# A nanobody against a bacterial RNA phosphodiesterase

Our target was the RNA 2',3'-cyclic phosphodiesterase from Paenibacillus: MSVEEEKWRLFVAVALPESVKNQLHAWCLERRKDWKFRKWVHPADYHITLQFLGDTPVTRVQALLDGLREAAAEARPFRLEAAGIGAFGRPDQPRVLWCGVDGDVDALRHLHSRVIAVNARLGYVPEERPYAPHITLARKFSEGEKLRDPLANKGLSFGDWTNDTIMLYRTRVTVSPMYEVVGIVSMRK

Our starting nanobody was: QVQLVESGGGLVQAGGSLRLSCAASGFTLSRDIVWWYRQAPGKEREWVAAIDPRDGGTWYADSVKGRFTISRDNAKNTVYLQMNSLKPEDTAVYYCNVIQESDEGLLFAYWGQGTQVTVSA

In silico complex, binder last:
Amino acid sequence: MSVEEEKWRLFVAVALPESVKNQLHAWCLERRKDWKFRKWVHPADYHITLQFLGDTPVTRVQALLDGLREAAAEARPFRLEAAGIGAFGRPDQPRVLWCGVDGDVDALRHLHSRVIAVNARLGYVPEERPYAPHITLARKFSEGEKLRDPLANKGLSFGDWTNDTIMLYRTRVTVSPMYEVVGIVSMRK
Amino acid sequence: QVQLVESGGGLVQAGGSLRLSCAASGFTLSRDIVWWYRQAPGKEREWVAAIDPRDGGTWYADSVKGRFTISRDNAKNTVYLQMNSLKPEDTAVYYCNVIQESDEGLLFAYWGQGTQVTVSA
């Protein structure tokens, strides 16, 4: 008797181009000298999360991709920019270091809403809190250290791009880089 | 209806004082760090003060240390920014902000509409 079905830990995201990942990574390498976070995100794993789906039966992946194609068909490519540095948690000992998202943020928020809506039809509960798009760079500032100069790096930009896809990623927690592409869905031009 | 509402702004002469309030409805301020930010015309938004509800820890930007005090009243679900010895450089729209994180690492940001503070010479 089978009592278990294979599940993948999935999430929906916007990908970053290699040029932006490279600029973020170079900046992070310099900051590692002064900023003692315990875990720095691998540059191949930089992304903008739209929705976390959690443990999902593999048999549902095609339905998820079909829904994402529907969301993408109603969207047009839009400009994004990786810009600004911030932190979540205590100012001198944050839990998360992140890069902000600029550009056509309204288009990004609309895409987020469409993704939530198509996945709600598959039983994924919509999040009601105000989505704050970001790119996680590092986590868990070290105990016993203090971050010098709170994290407000105004005017920093790590590049802009035109986003024309929606990504479905699988998390593989014991591997680095940890995110595997399950599917890519293109927007219409 | 979930929102943050700032109040207490106004026009004041240099050296004066104001007290700003950030009131929340639809969620409780006692769980998340509350930030005050400000934005002057033509400038980027910058943080001013923060308070951690868990141990009451406070942080201040260097430009306001000794002049501003952040505090909270859990019974009123409100955070305050007492601003003393105001300078013309303190002229800005002041915002309160709360960021929440899901267990999965998503961020959610609540911002108020802002309250104008104008400090005349």

Residues are numbered sequentially along each chain, without an antibody numbering scheme. At the outset, the binder's CDR1 and CDR2 met the target loop from Gly89 to Asp92. CDR3 lay across the target's Thr49, Phe52, Phe88 and Trp98 and followed the stretch from Glu127 to His134.

All structures and binding effects here were computed, and none has been tested experimentally. Each mutant was compared with its parent, the best design at that point.

## Around the target's Arg90

Ile33Val, in CDR1, was predicted to leave binding as it was. Isoleucine had rested against the target's Gly89 and Arg90, whereas valine, a carbon shorter, reached only Arg90. The Gly89 contact apparently mattered little, and we kept the parent.

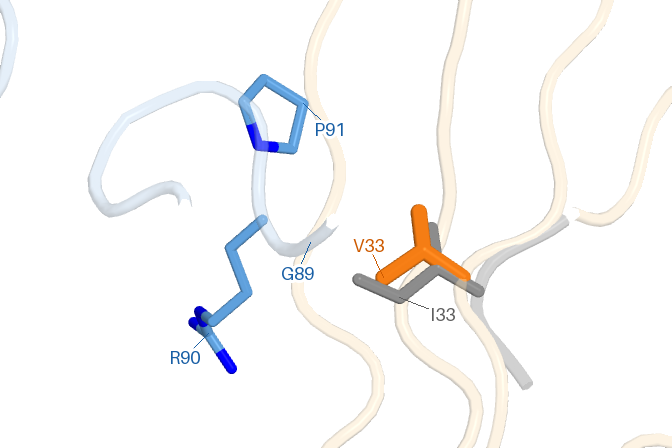
Ile33Val beside the target's Gly89, Arg90 and Pro91, with the old side chain gray, the new one orange and target residues blue, as in all close-ups. In every panel, a dashed line is a polar contact in that particular model; the discussion ignores those that don't recur across predictions.

Arg54Gln, in CDR2, was likely a wash. The binder's arginine had sat near the target's Arg90, positive beside positive, while glutamine found no lasting partner. Removing that repulsion might have helped, but perhaps the neighboring binder aspartates already offset it. The parent stayed.

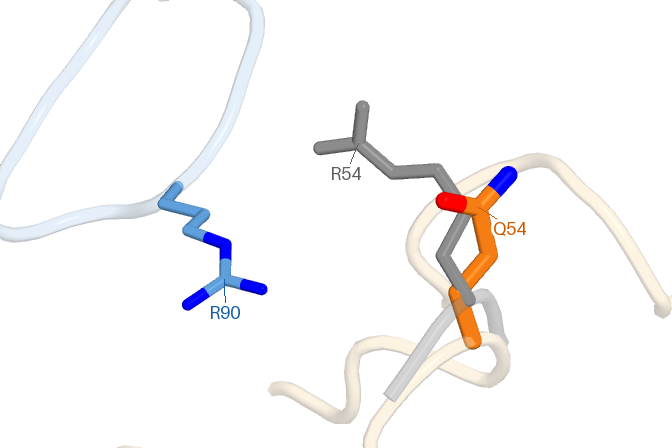
Arg54Gln near the target's Arg90.

## CDR3 and its neighbors

Scoring Glu104Asp + Leu107Gly + Phe108Glu suggested far poorer binding, and we dropped it. In the parent, Glu104 had touched the target's Phe52. Leu107 had lain against Trp98 and His134, with a backbone hydrogen bond to Ala132, and Phe108 had covered Glu127, Arg129 and Pro130. The mutant could not be placed reliably. Stripping out adjacent hydrophobic side chains was a plausible cause, though the edits could not be separated.

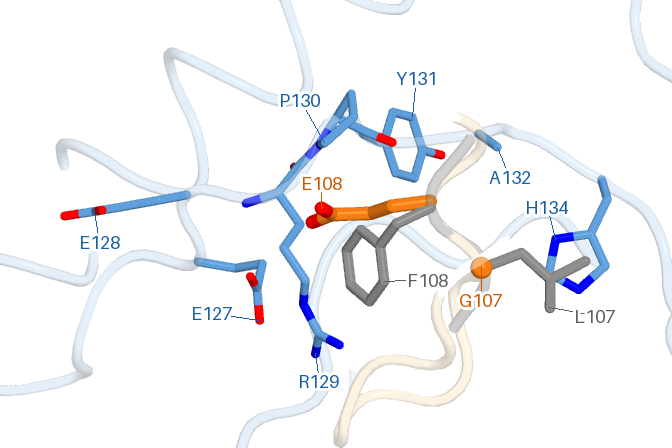
Phe108Glu and Leu107Gly laid onto the parent's pose, beside target residues Glu127 through His134.

What Glu104Gly did to predicted binding was strengthen it, and this mutant became the parent. Where glutamate had leaned on the target's Phe52, glycine only grazed Phe52 and Thr49. Its binder neighbors picked up contacts: Asp103 met Phe52, Leu106 reached Gln51, and the Gly105 backbone hydrogen-bonded to His134. Although framework Trp47 lost the target's Pro150, removing a long side chain may have let CDR3 settle better.

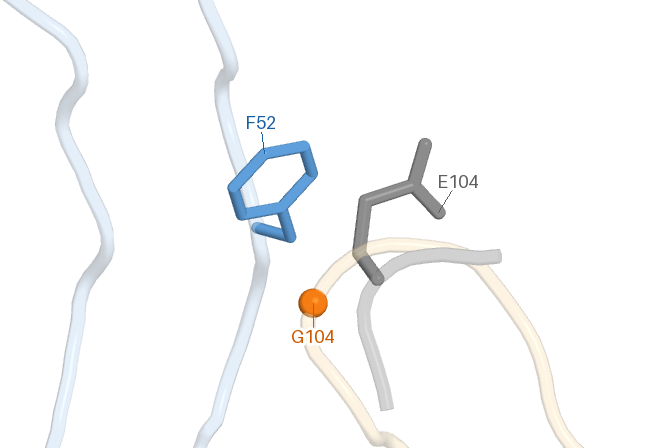
Glu104Gly beside the target's Phe52.

Ile33Leu + Pro53Ala + Ala109Gly was likely a setback, and was not kept. Leucine retained the target's Gly89 but lost Arg90. Position 53 made no persistent contact either way, and Gly109 preserved the backbone hydrogen bond to the target's Pro130. These modest changes did not clearly explain the result, though replacing proline and introducing glycine could have loosened the loops.

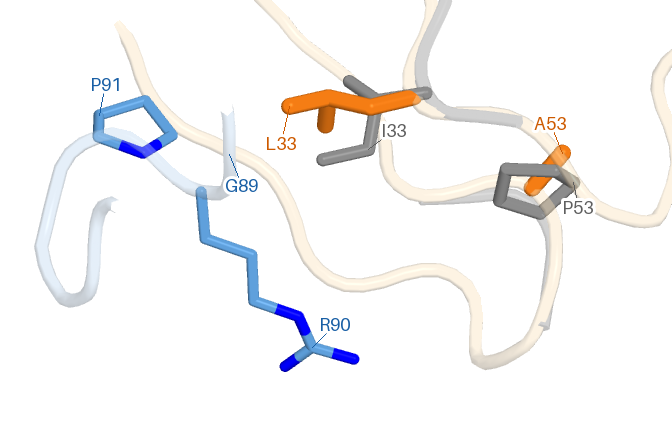
Ile33Leu and Pro53Ala near the target's Gly89, Arg90 and Pro91.

Scoring Arg54Asn + Gly105Leu + Phe108Asn pointed to much weaker binding, so the parent stood. No dependable bound arrangement emerged. In the parent, Arg54 had been near the target's Arg90, Gly105 had bonded to His134, and Phe108 had spread over Glu127, Arg129, Pro130 and Tyr131. Losing that broad ring to a polar side chain again looked suspicious, but it had not been tested alone.

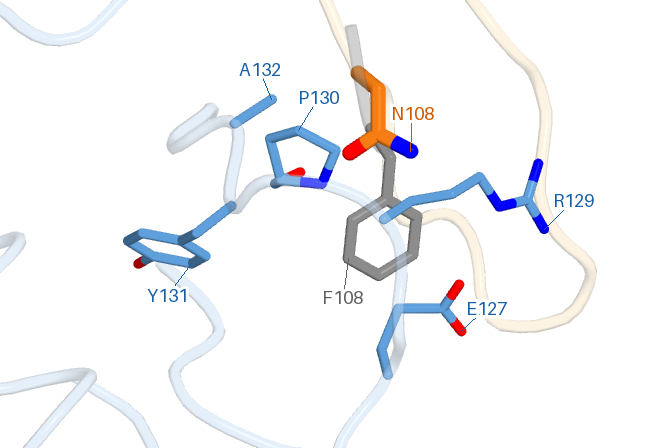
Phe108Asn with the target's Glu127, Arg129, Pro130, Tyr131 and Ala132.

## The surfaces around Phe52 and Phe88

Gly105His + Leu106Phe weakened predicted binding and was set aside. Histidine traded the backbone bond to the target's His134 for contact with Phe11, Phe52 and Tyr179. Phenylalanine kept leucine's partners, Thr49, Gln51, Phe52 and Tyr131, and added Leu50. Elsewhere, binder Asp52 lost contact with Arg90, Gln100 its hydrogen bond to Arg129, and Phe108 its contact with Tyr131. Fitting in the adjacent rings may have disturbed the wider interface.

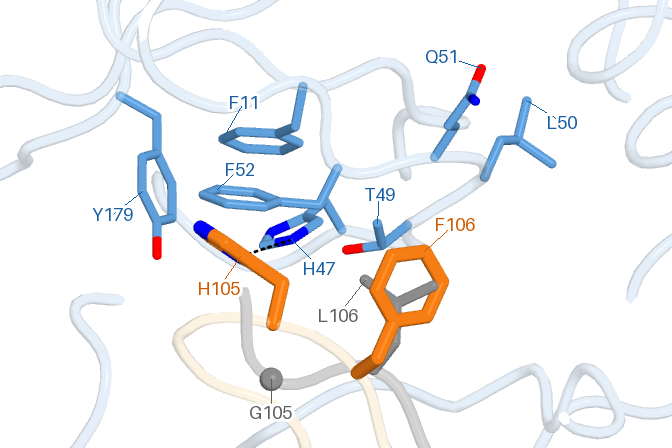
Leu106Phe and Gly105His among the target's Phe11, Thr49 through Phe52, and Tyr179.

Ile99Trp + Leu106Met + Ala109Ser was likely an improvement, and we carried all three edits forward. Isoleucine had touched only the target's Phe88, while tryptophan's broad ring also reached Trp98 and Ala132. Flexible methionine exchanged Phe52 for Leu50, keeping Thr49, Gln51 and Tyr131. Serine maintained the backbone bond to Pro130. A better hydrophobic fit was a reasonable explanation, without credit to any single edit.

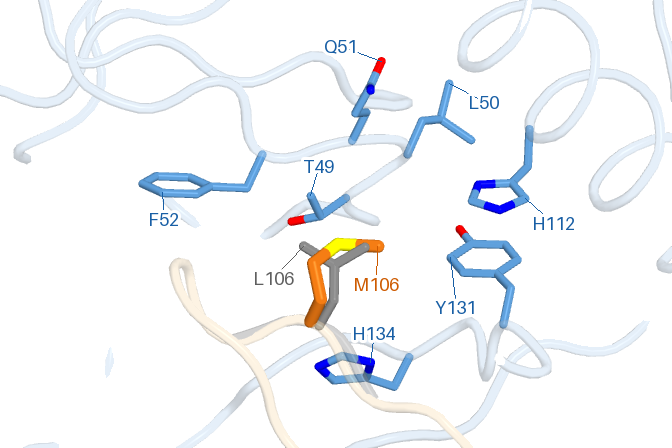
Leu106Met beside the target's Thr49 through Phe52, Tyr131 and His134.

Scoring Asp55Asn + Trp99Phe + Ser109Pro suggested a large loss of binding, and we kept the parent. Neutral Asn55 gave up the salt bridge to the target's Arg90, and the bridge from binder Asp52 went too. Phe99 retained Phe88 but lost Trp98 and Ala132. Pro109 touched Ala132 but, lacking an amide hydrogen, could not donate the backbone bond to Pro130. Any of these losses could have contributed.

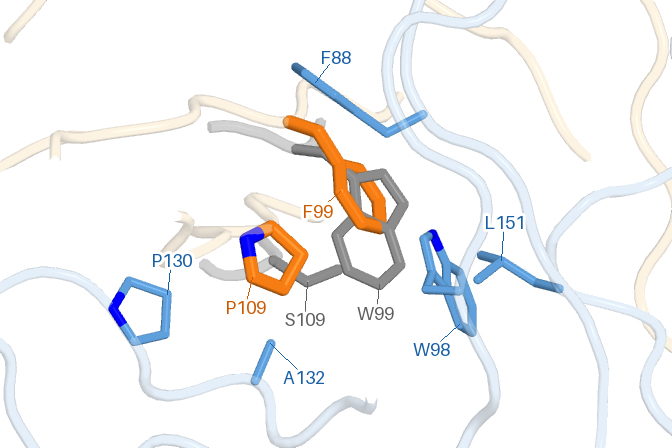
Trp99Phe and Ser109Pro with the target's Phe88, Trp98, Pro130 and Ala132.

What Glu101Met + Ser109Ala did to modeled binding was strengthen it, giving us a new parent. Glutamate had touched the target's Phe88 and formed salt bridges with Arg95 and Arg139. Methionine gave up those bridges and lay against Phe88 and Val96, while the restored Ala109 kept its bond to Pro130. Binder Leu107 gained contact with Trp98 and Ala132, though Trp99 lost Ala132 and Gly105 lost its His134 bond. Burying nonpolar surface may have outweighed salt bridges that compete with water, but the edits were not tested separately.

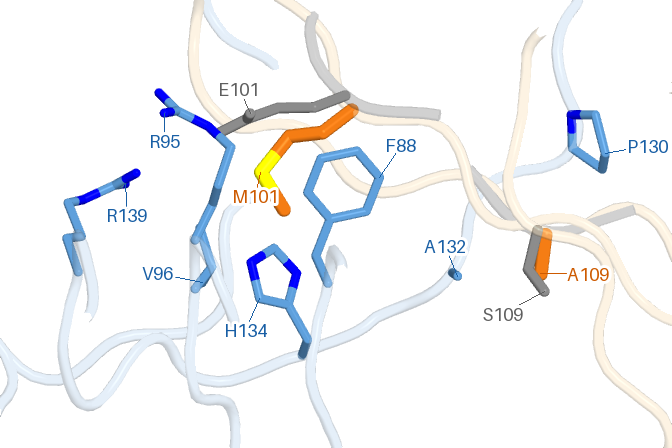
Glu101Met and Ser109Ala with the target's Phe88, Arg95, Val96, Pro130 and Arg139.

## The loop from Gly89 to Asp92

Trp59Arg, in CDR2, was likely a setback and was not retained. Tryptophan had covered the target's Arg90, Pro91 and Asp92 and hydrogen-bonded to Asp92. Arginine kept Pro91 and formed a salt bridge with Asp92, but brought positive charge close to Arg90. The bridge apparently could not repay that repulsion and the loss of the ring.

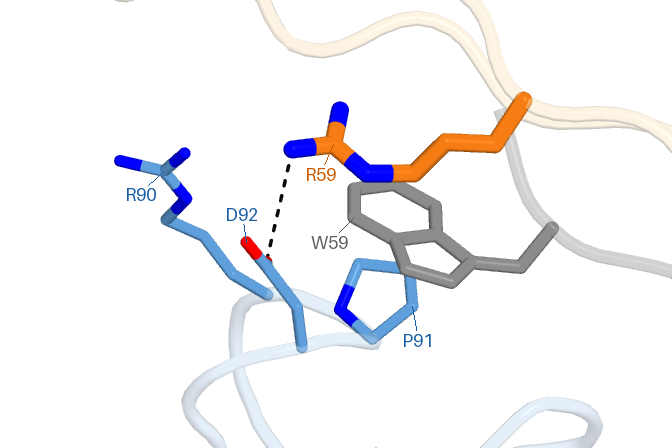
Trp59Arg against the target's Arg90, Pro91 and Asp92.

Scoring Ile33Val on this newer parent again suggested unchanged binding. Valine held the target's Arg90 and released Gly89, while binder Ala50 picked up Pro91. Either beta-branched side chain seemed adequate, and isoleucine stayed.

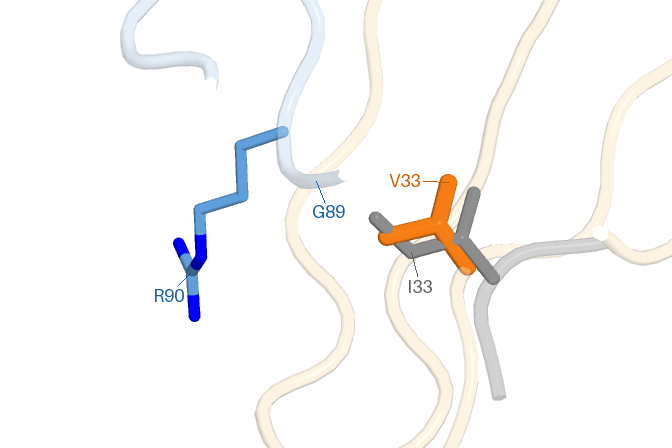
Ile33Val beside the target's Gly89 and Arg90.

## Along CDR3

Gly105Leu left predicted binding about the same, so we kept glycine. In this parent, Gly105 only brushed the target's His134. Leucine reached Phe11, Thr49 and Phe52, and the binder's Gly104 backbone bonded to Arg139, all without evident benefit. This tolerance made Gly105Leu a less likely cause of the earlier drop alongside Arg54Asn + Phe108Asn, although the parent had since changed.

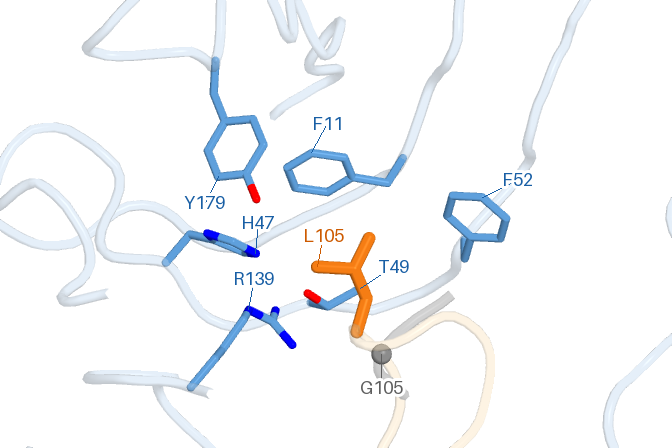
Gly105Leu among the target's Phe11, Thr49, Phe52 and Arg139.

Gly104Asp was likely a wash, and the parent remained. Aspartate made fuller contact with the target's Phe52 than glycine had, while binder Met106 exchanged Gln51 for Phe52. A negative charge was thus tolerated here. The earlier gain from removing glutamate may have reflected its length, or the different residues then around it.

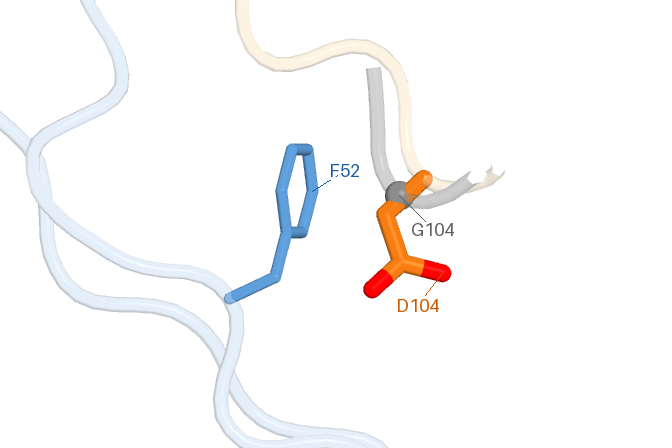
Gly104Asp beside the target's Phe52.

Scoring Asp52Tyr + Trp99Val + Met101Leu suggested poorer binding, and we dropped it. Tyrosine replaced a salt bridge to the target's Arg90 with a glancing contact. Valine kept Phe88 but no longer reached Trp98, and binder Leu107 lost its packing against Ala132. Leu101 matched methionine's contacts with Phe88 and Val96, making the other edits the likelier causes.

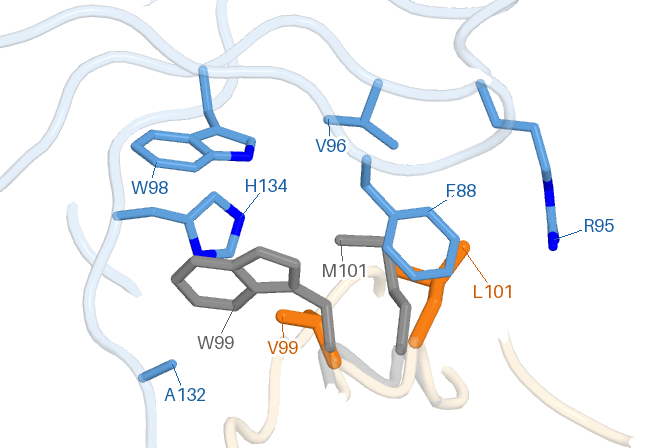
Met101Leu and Trp99Val with the target's Phe88, Val96 and Trp98.

Gly104Asp + Phe108Leu was predicted to leave binding much as it was, and was not adopted. Aspartate again met the target's Phe52, as did binder Met106, which lost Leu50 and Gln51. Leu108 gave up Tyr131 but still covered Glu127, Arg129 and Pro130. Since Gly104Asp alone had been neutral, position 108 seemed to accept a sizable nonpolar side chain without needing a ring.

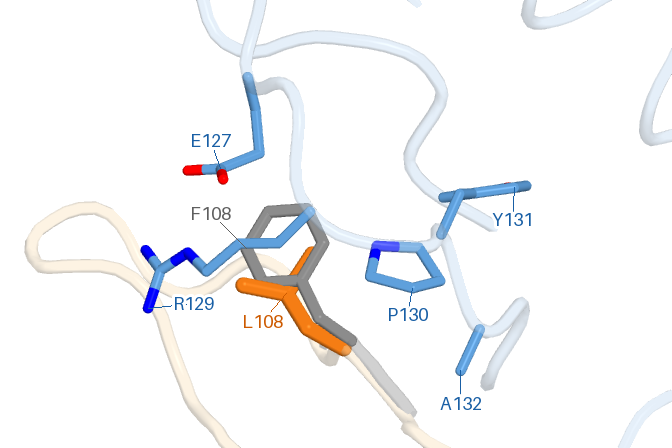
Phe108Leu with the target's Glu127, Arg129, Pro130 and Tyr131.

## The whole interface

The best design carried Ile99Trp + Glu101Met + Glu104Gly + Leu106Met, all in CDR3. It was predicted to bind far better than the starting nanobody, with a confidently modeled interface.

Its sequence was: QVQLVESGGGLVQAGGSLRLSCAASGFTLSRDIVWWYRQAPGKEREWVAAIDPRDGGTWYADSVKGRFTISRDNAKNTVYLQMNSLKPEDTAVYYCNVWQMSDGGMLFAYWGQGTQVTVSA

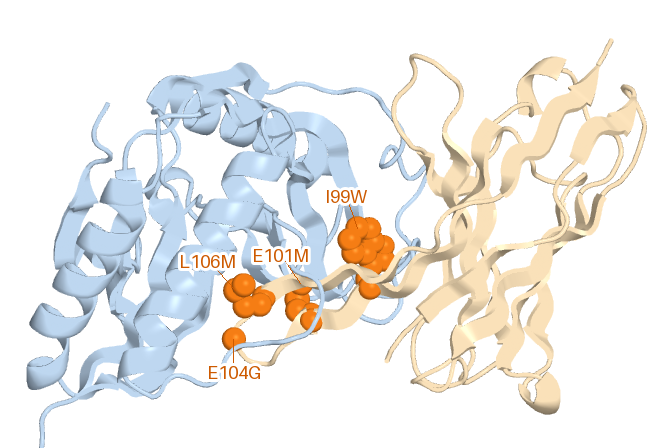
The final complex, with the target pale blue, the binder pale orange and side chains that differ from the start as orange spheres.

So what did this target want? The predictions favored a largely hydrophobic CDR3: Trp99 against the target's Phe88 and Trp98, Met101 against Phe88 and Val96, and Met106 along Thr49 to Gln51 and Tyr131. Beside them, Leu107 met Trp98 and His134, and phenylalanine or leucine at 108 covered Glu127, Arg129 and Pro130. Backbone hydrogen bonds from binder positions 107 and 109 held the target's Ala132 and Pro130. At 104, glycine was preferred to glutamate, and aspartate was tolerated.

Around the target's Arg90, the predictions favored keeping the binder's Asp52 and Asp55 for their salt bridges, Trp59 for its broad ring, and isoleucine or valine at 33.

They argued against arginine at 59. With less certainty, because these edits came in groups, they also disfavored removing either CDR2 aspartate, shrinking Trp99, adjacent rings at 105 and 106, glycine at 107, polar residues at 108 and proline at 109.